# Mutating a minibinder at the active site of staphopain A

The catalytic cysteine of staphopain A, a protease from Staphylococcus aureus, lay within the surface covered by a three-helix minibinder of 79 residues.

Target sequence: YNEQYVNKLENFKIRETQGNNGWCAGYTMSALLNATYNTNKYHAEAVMRFLHPNLQGQQFQFTGLTPREMIYFEQTQGRSPQLLNRMTTYNEVDNLTKNNKGIAILGSRVESRNGMHAGHAMAVVGNAKLNNGQEVIIIWNPWDNGFMTQDAKNNVIPVSNGDHYQWYSSIYGY

Starting binder: MKLDVEKLSEEELEYILEIVMFGSGDLDQLERRIEELEKNKEENPEEYEELKAIYEDRIEIWFAAREELERIRRERGRQ

The predicted pose of the binder on its target:
């Protein structure tokens, strides 16, 4: 289906993708902050190092950020982020995105491995309305060099490796 | 000297789970890297063993905290 309406963060660009590291939150926040400030100064590794100045080696390479650390970093960068304990709606994405406000997705892996459900951060790029009237949210998974669409009424996100992430929380207002 | 999960509050246990879930990084990527290294572990044995140790530690902490949190919630829910 073609789109009737498309709205995206104007300056959102994929400048780097996640490699063999645990830095999904750093990639997510970097892309969103670069978009909201129309800059290229934020990079995942630098964000991770700012929040974890003393980790070395593989401990640093495979560390992540808690939601509290993500919020703290946003505050140090002059933002007033809010934590929402659900998926943002289509209208919320449309309104925030039109006002150049970023949204980070906090996902929980549906598939359990060794008893664990992994956390994963992804970025909202925007929203679209398809010609059949379906409302979708445009998402960047930092693993990917590209965007995906997600039904705005479905909080279970299929990702490129075949797993599914439940969008259980949001950090918005970047 | 190690933290005893049975002495932690519900809030402290929830925070530990948040740290392991998000603070310990993208577990999908860690799991994938370990799988890659396992296919040729003789080429990078030190990296393989180090990442496995990190992952196994996260499993242990997650399981201990989750089990204790579930125990607390079951006892609260009793009639």
């Amino acid at each position: 289906y073609n789109e009737q309406y498309v709205n995206k963060l104007e300056n959102f660009k994929i400048r780097e993708t996640q490699g063999n590291n645990g830095w999904c939150a750093g990639y997510t926040m970097s892309a969103l902050l670069n978009a909201t400030y129309n800059t290229n100064k934020y990079h995942a590794e630098a964000v991770m190092r700012f929040l974890h100045p003393n980790l070395q080696g593989q401990q640093f390479q495979f560390t992540g950020l808690t939601p509290r650390e993500m919020i703290y970093f946003e505050q140090t960068q002059g933002r007033s982020p809010q934590l929402l304990n659900r998926m943002t709606t289509y209208n919320e994405v449309d309104n925030l995105t039109k006002n150049n406000k970023g949204i980070a997705i906090l996902g929980s892996r549906v598939e359990s491995r060794n008893g664990m459900h992994a956390g994963h951060a992804m970025a909202v790029v925007g929203n679209a309305k398809l010609n059949n009237g379906q409302e979708v949210i445009i998402i960047w998974n930092p693993w990917d060099n590209g965007f995906m669409t997600q039904d705005a009424k479905n909080n279970v996100i299929p990702v490129s490796n075949g797993d599914h992430y439940q969008w259980y929380s949001s950090i918005y207002g970047y | 000297m190690k933290l005893d999960v049975e002495k932690l509050s519900e809030e402290e246990l929830e925070y530990i789970l948040e740290i392991v879930m998000f603070g310990s990084g993208d577990l999908d990527q860690l799991e994938r890297r370990i799988e890659e290294l396992e296919k040729n572990k003789e080429e990078n044995p030190e990296e393989y063993e180090e990442l496995k140790a990190i992952y196994e530690d996260r499993i242990e902490i997650w399981f201990a905290a989750r089990e204790e949190l579930e125990r607390i919630r079951r006892e609260r829910g009793r009639q």

All structures and outcomes here were computed predictions, not laboratory measurements. Each round mutated the template, meaning the best design up to that point. Mutated residues always belong to the binder.

## Round 1

With glutamine in place of both Phe22 and Glu31, and leucine in place of Tyr55, the binder was predicted to bind less strongly. Gln22 lost the phenylalanine's contacts with target Leu106, Gly119 and His120, and its backbone hydrogen bond to Leu65. Neutral Gln31 gave up salt bridges to target Arg109 and Arg113, while Leu55 could not hydrogen-bond to target Asn114. Any of these losses could have contributed.

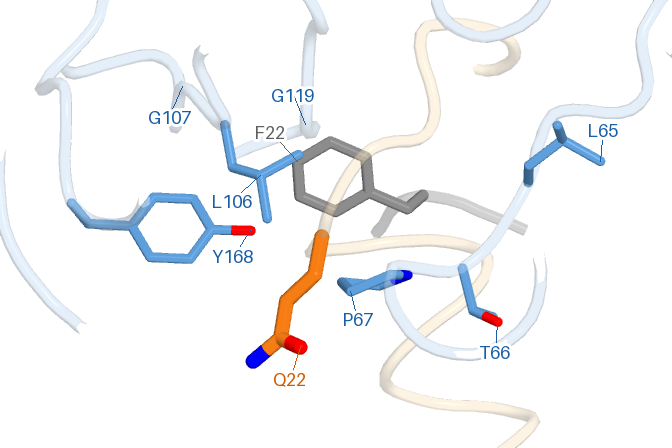
Glutamine (orange) in place of Phe22 (gray), with target residues in blue, including Leu65, Pro67, Leu106 and Tyr168. In every panel, a dashed line is a polar contact in that particular model; the text follows the consensus of the predictions, so the two can differ.

## Round 2

This round tested valine in place of Ile59 and tyrosine in place of Trp62, which left predicted binding about the same. These smaller helix 3 residues lost contact with target Asn114 and Gly115, respectively, but both still reached Met116, which may have sufficed. The template was retained.

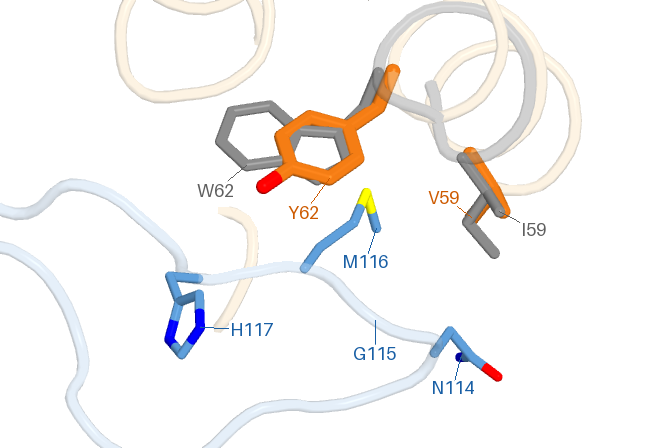
Tyrosine in place of Trp62 and valine in place of Ile59, beside target Asn114, Gly115 and Met116.

## Round 3

Compared with the template, a variant with arginine in place of Asp26 and leucine in place of both Gln29 and Glu47 had far weaker predicted binding. Asp26, in a binder loop, had rested against the target's catalytic Cys24 and hydrogen-bonded to Gln18, His120 and Trp143. A long cation probably suited this site poorly, but the variant could not be placed reliably enough to read its contacts.

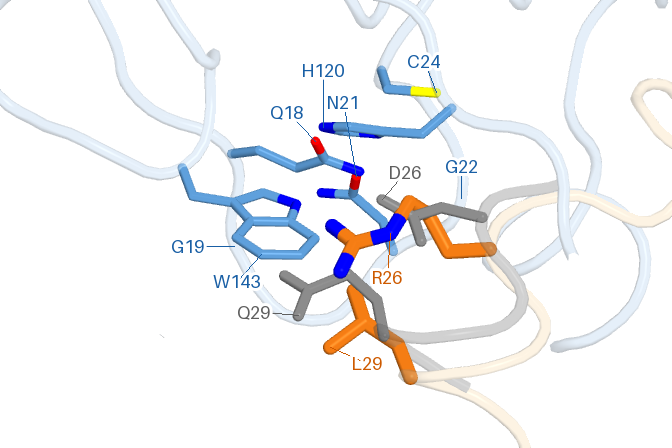
Arginine in place of Asp26 and leucine in place of Gln29, with target Gln18, Cys24, His120 and Trp143.

## Round 4

Predicted binding, given tryptophan in place of Tyr15, phenylalanine in place of Asp26 and threonine in place of Glu47, dropped sharply. No dependable binding mode emerged. Phenylalanine cannot make the aspartate's side-chain hydrogen bonds, a plausible cause, although Tyr15 had also contacted target Arg68.

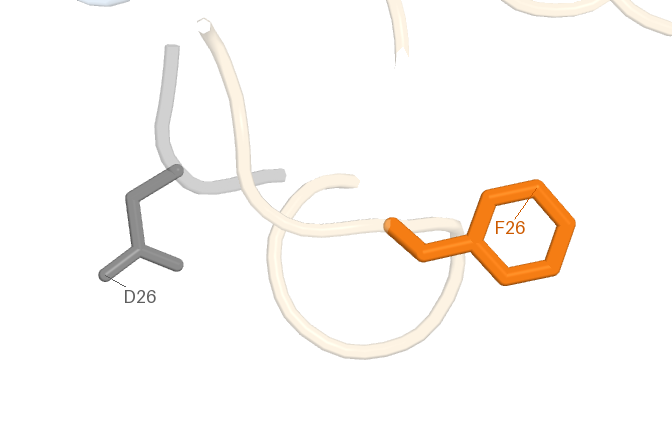
Phenylalanine in place of Asp26, with the old binder overlaid on the new pose and no target residue near enough to draw.

## Round 5

With alanine in place of Asp28 and methionine in place of Ile54, the binder was expected to bind more strongly. Ala28 in helix 2 stayed against target Trp143, giving up a salt bridge to Arg109 and a hydrogen bond to Tyr165. It also removed a negative charge near target Asp163, perhaps outweighing those losses. Met54 in helix 3 kept the contacts with target Gln58 and Gln59. Both mutations entered the template, their separate effects unresolved.

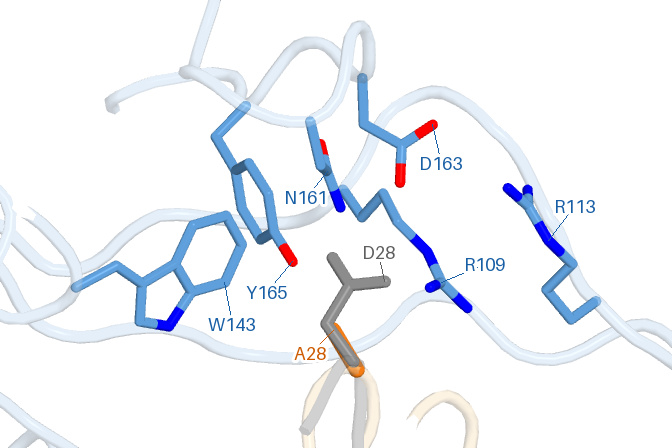
Alanine in place of Asp28, with target Arg109, Trp143, Asp163 and Tyr165.

## Round 6

Next came glutamate in place of Tyr15, tyrosine in place of Trp62 and lysine in place of Arg71. They made little difference to modelled binding and were not kept. Position 15 traded packing against target Arg68 for a salt bridge with it, Tyr62 preserved the contact with target Met116, and position 71 had no stable partner either way.

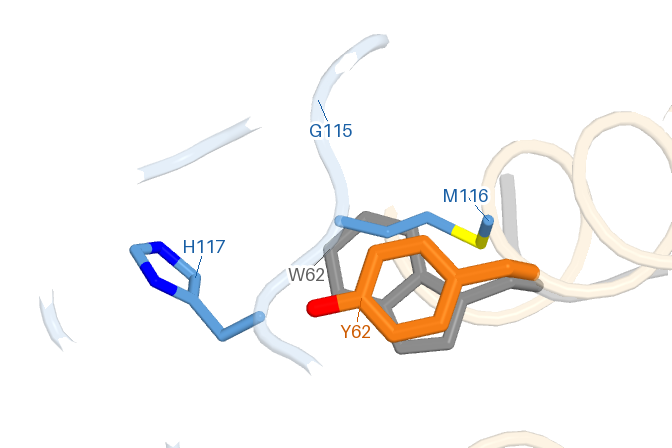
Tyrosine in place of Trp62, beside target Gly115, Met116 and His117.

## Round 7

Against the template, the variant with tyrosine in place of both Glu36 and Phe63, and serine in place of Tyr55, was predicted to bind far more weakly. Tyr55 had hydrogen-bonded to target Asn114 and leaned on Met116; serine, probably too short, did neither. Tyr63 gained a hydrogen bond to the target's Asn114 backbone, and Tyr36 made no lasting contact. Binder Phe22 also lost its links to target Leu65 and Pro67.

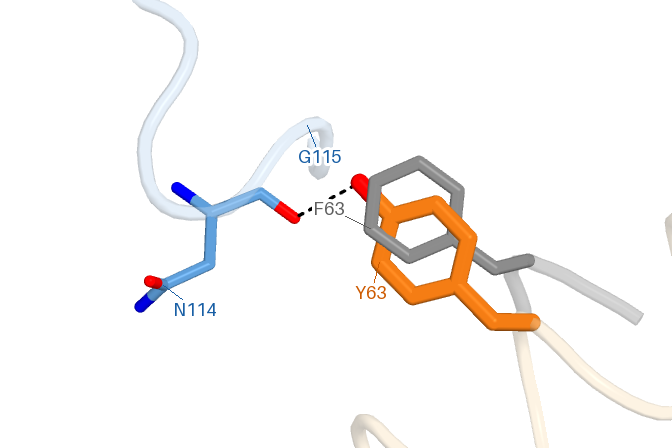
Tyrosine in place of Phe63, beside target Asn114 and Gly115.

## Round 8

Computed binding, given glycine in place of Asp26, tyrosine in place of Arg33 and phenylalanine in place of Trp62, fell steeply. The binder's placement became uncertain, as with both earlier replacements of Asp26. That pattern suggested a need for the carboxylate, although Asp26 was never mutated alone and Arg33 had contacted target Asn20 and Phe62.

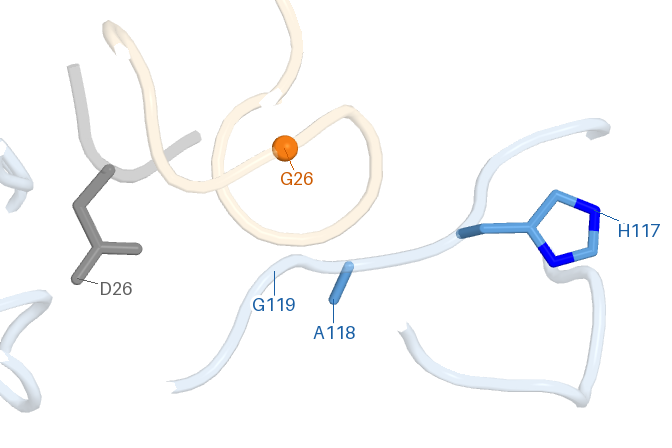
Glycine in place of Asp26, with the old binder overlaid on the new pose and target His117, Ala118 and Gly119 drawn.

## Round 9

With leucine in place of both Glu18 and Gly23, and glutamine in place of Gly25, the binder was predicted to bind less strongly. Leu23 lost the glycine's backbone hydrogen bonds to target Thr63 and Gly64, while position 18 moved from target Pro67 to Arg68. Gln25 reached target Cys24, Gly64 and Leu65, but binder Met21 and Phe22 lost their backbone bonds to the target. Added bulk may have hindered close backbone approach.

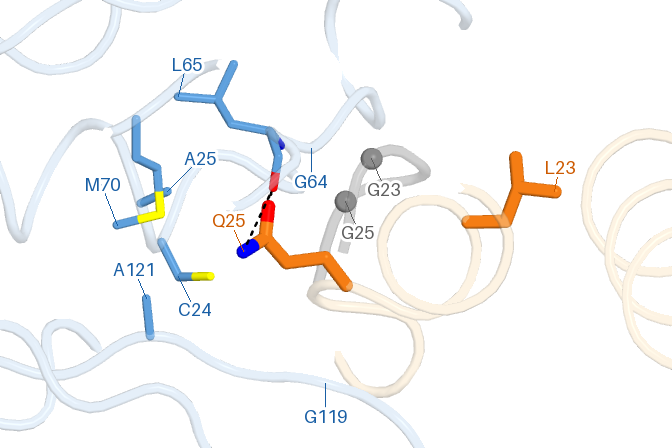
Glutamine in place of Gly25 and leucine in place of Gly23, with target Cys24, Gly64 and Leu65.

## Round 10

This round combined tyrosine in place of Val20, aspartate in place of Ala28 and valine in place of Leu51. Together they hurt predicted binding, and the binder shifted. Asp28 regained its hydrogen bond to target Tyr165 but not its salt bridge. The shorter Val51 only grazed target Gln58 and Phe62, where leucine had packed, and Tyr20 remained marginal. The restored charge or the looser packing may have been responsible.

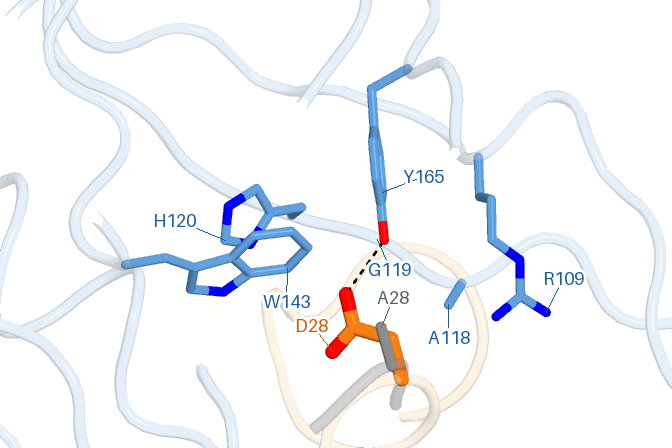
Aspartate in place of Ala28, with target Arg109, Ala118, Trp143 and Tyr165.

## Round 11

The template and a variant with tyrosine in place of Trp62 and lysine in place of Glu67 had similar predicted affinity. Tyr62 again lay against target Met116, and neither residue at position 67 steadily engaged the target, which probably made the charge reversal harmless. The template stood.

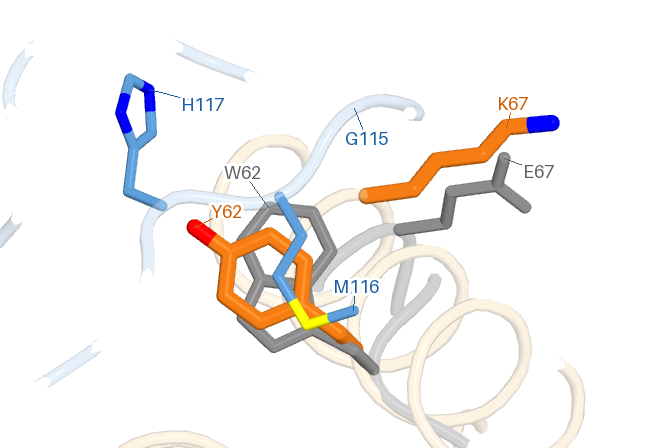
Tyrosine in place of Trp62 and lysine in place of Glu67, with target Gly115, Met116 and His117.

## Round 12

Modelled binding, given phenylalanine in place of Glu18, tyrosine in place of Phe22 and asparagine in place of Phe63, rose slightly. In helix 1, Phe18 extended beyond target Pro67 to Leu83, Tyr168 and Ser169, a largely nonpolar patch likely to suit a ring. Tyr22 added hydrogen bonds to the target backbone at Leu106 and Gly107, as did Asn63 at Asn114. Binder Met21 and Gly23 each lost a hydrogen bond, possibly limiting the gain. All three mutations were carried forward.

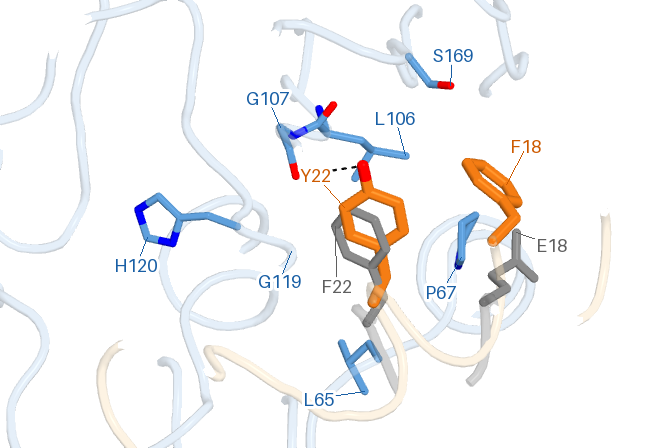
Tyrosine in place of Phe22 and phenylalanine in place of Glu18, with target Pro67, Leu106, Gly107 and Ser169.

## Round 13

With phenylalanine in place of both Gly23 and Gln29, and methionine in place of Leu27, the binder was expected to bind far less strongly. Phe23 lost the backbone hydrogen bond to target Gly64, again suggesting little room there. Phe29 spread beyond target Trp143 onto the polar loop from Gln18 to Asn20, while Met27 kept leucine's contacts with target Met116 and Ala118.

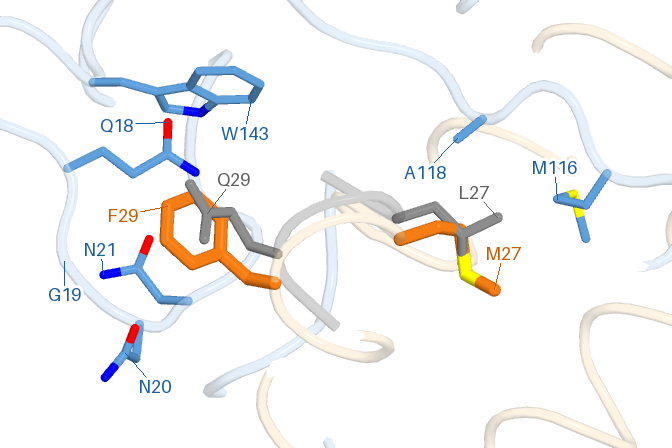
Phenylalanine in place of Gln29 and methionine in place of Leu27, with target Gln18, Asn20, Met116 and Trp143.

## Round 14

The next mutations were tryptophan in place of Leu27, phenylalanine in place of Gln29 and glutamine in place of Arg66. They greatly reduced predicted binding. Trp27 still met target Met116 and Ala118, Phe29 again covered the polar loop, and Gln66 had no stable partner. Binder Met21 lost its packing against target Ser108 and Gly119, so the larger rings may have disturbed the seating of helix 1.

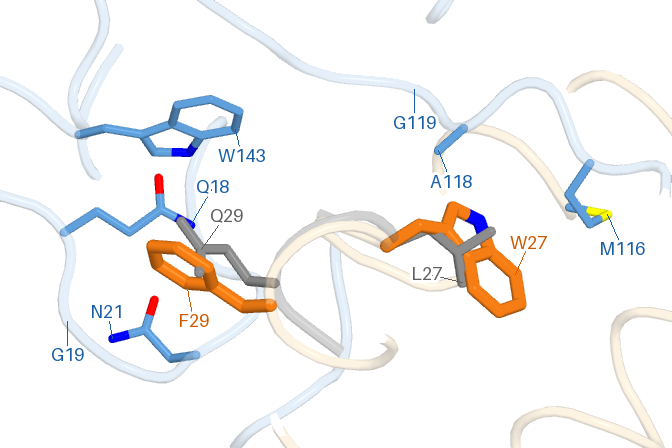
Phenylalanine in place of Gln29 and tryptophan in place of Leu27, with target Gln18, Met116, Ala118 and Trp143.

## Round 15

Relative to the template, the variant with phenylalanine in place of Tyr22, methionine in place of Leu27 and tyrosine in place of Trp62 was predicted to bind tighter. Phe22 lost the tyrosine's hydrogen bonds but stayed against target Pro67, Leu106, Gly107 and Gly119, suggesting that the ring mattered more than the hydroxyl. Met27 kept leucine's partners, Tyr62 lay against target Gly115 and Met116, and binder Met21 recovered its backbone bond to target Gly119. The contacts singled out no one mutation, and all three joined the template.

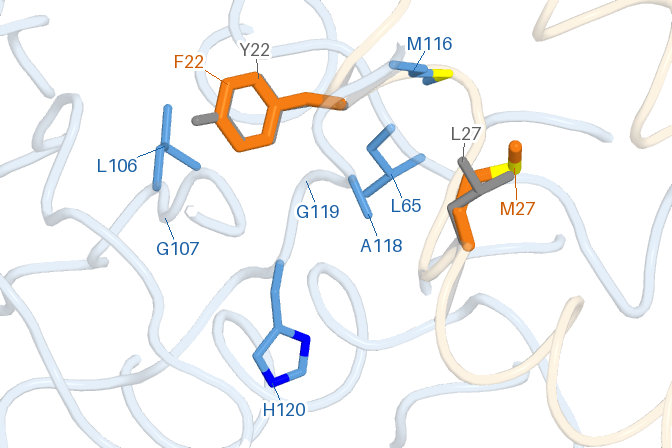
Phenylalanine in place of Tyr22 and methionine in place of Leu27, with target Leu106, Gly107, Met116 and Gly119.

## Round 16

Predicted binding, given phenylalanine in place of Tyr62 and leucine in place of Arg66, dropped. The new ring kept its contacts with target Gly115 and Met116, but leucine could not replace arginine's hydrogen bond to the Gly115 backbone. That loss was a plausible cause, though the missing hydroxyl could also have mattered. Neither mutation was kept.

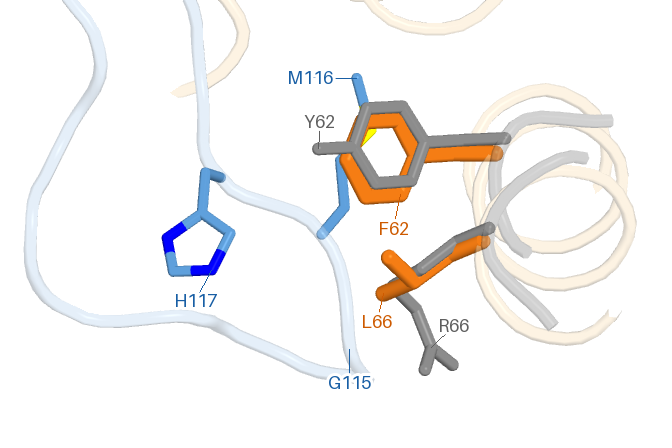
Phenylalanine in place of Tyr62 and leucine in place of Arg66, beside target Gly115, Met116 and His117.

## What the predictions favored

The best design came from round 15 and was predicted to bind far better than the starting binder. Its new residues were Phe18, Met27, Ala28, Met54, Tyr62 and Asn63.

Final binder: MKLDVEKLSEEELEYILFIVMFGSGDMAQLERRIEELEKNKEENPEEYEELKAMYEDRIEIYNAAREELERIRRERGRQ

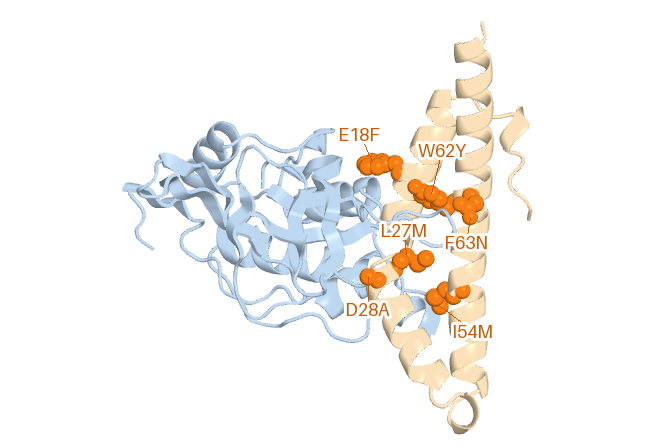
The final complex, with the target pale blue, the binder pale orange and side chains that differ from the start as orange spheres.

The predictions favored an aspartate at binder position 26, hydrogen-bonded to target Gln18, His120 and Trp143 beside the catalytic cysteine. In helix 1, they favored aromatic rings at positions 18 and 22 around target Pro67, with Met21 and Gly23 making backbone bonds to target Gly119 and Gly64.

In helix 2, the preferred designs had methionine or leucine at 27, a small neutral residue at 28, and glutamate at 31 facing target Arg109 and Arg113. In helix 3, they set nonpolar side chains at 51 and 54 against target Gln58 and Phe62. Binder Tyr55, Asn63 and Arg66 offered hydrogen bonds to target Asn114 and Gly115, while either tyrosine or tryptophan at 62 covered target Met116.

The predictions disfavored designs that replaced binder Asp26, added bulk at 23, put phenylalanine at 29, removed the ring at 22 or 55, or shortened Leu51 or Arg66. Because mutations always came in groups, each of these preferences remained an inference.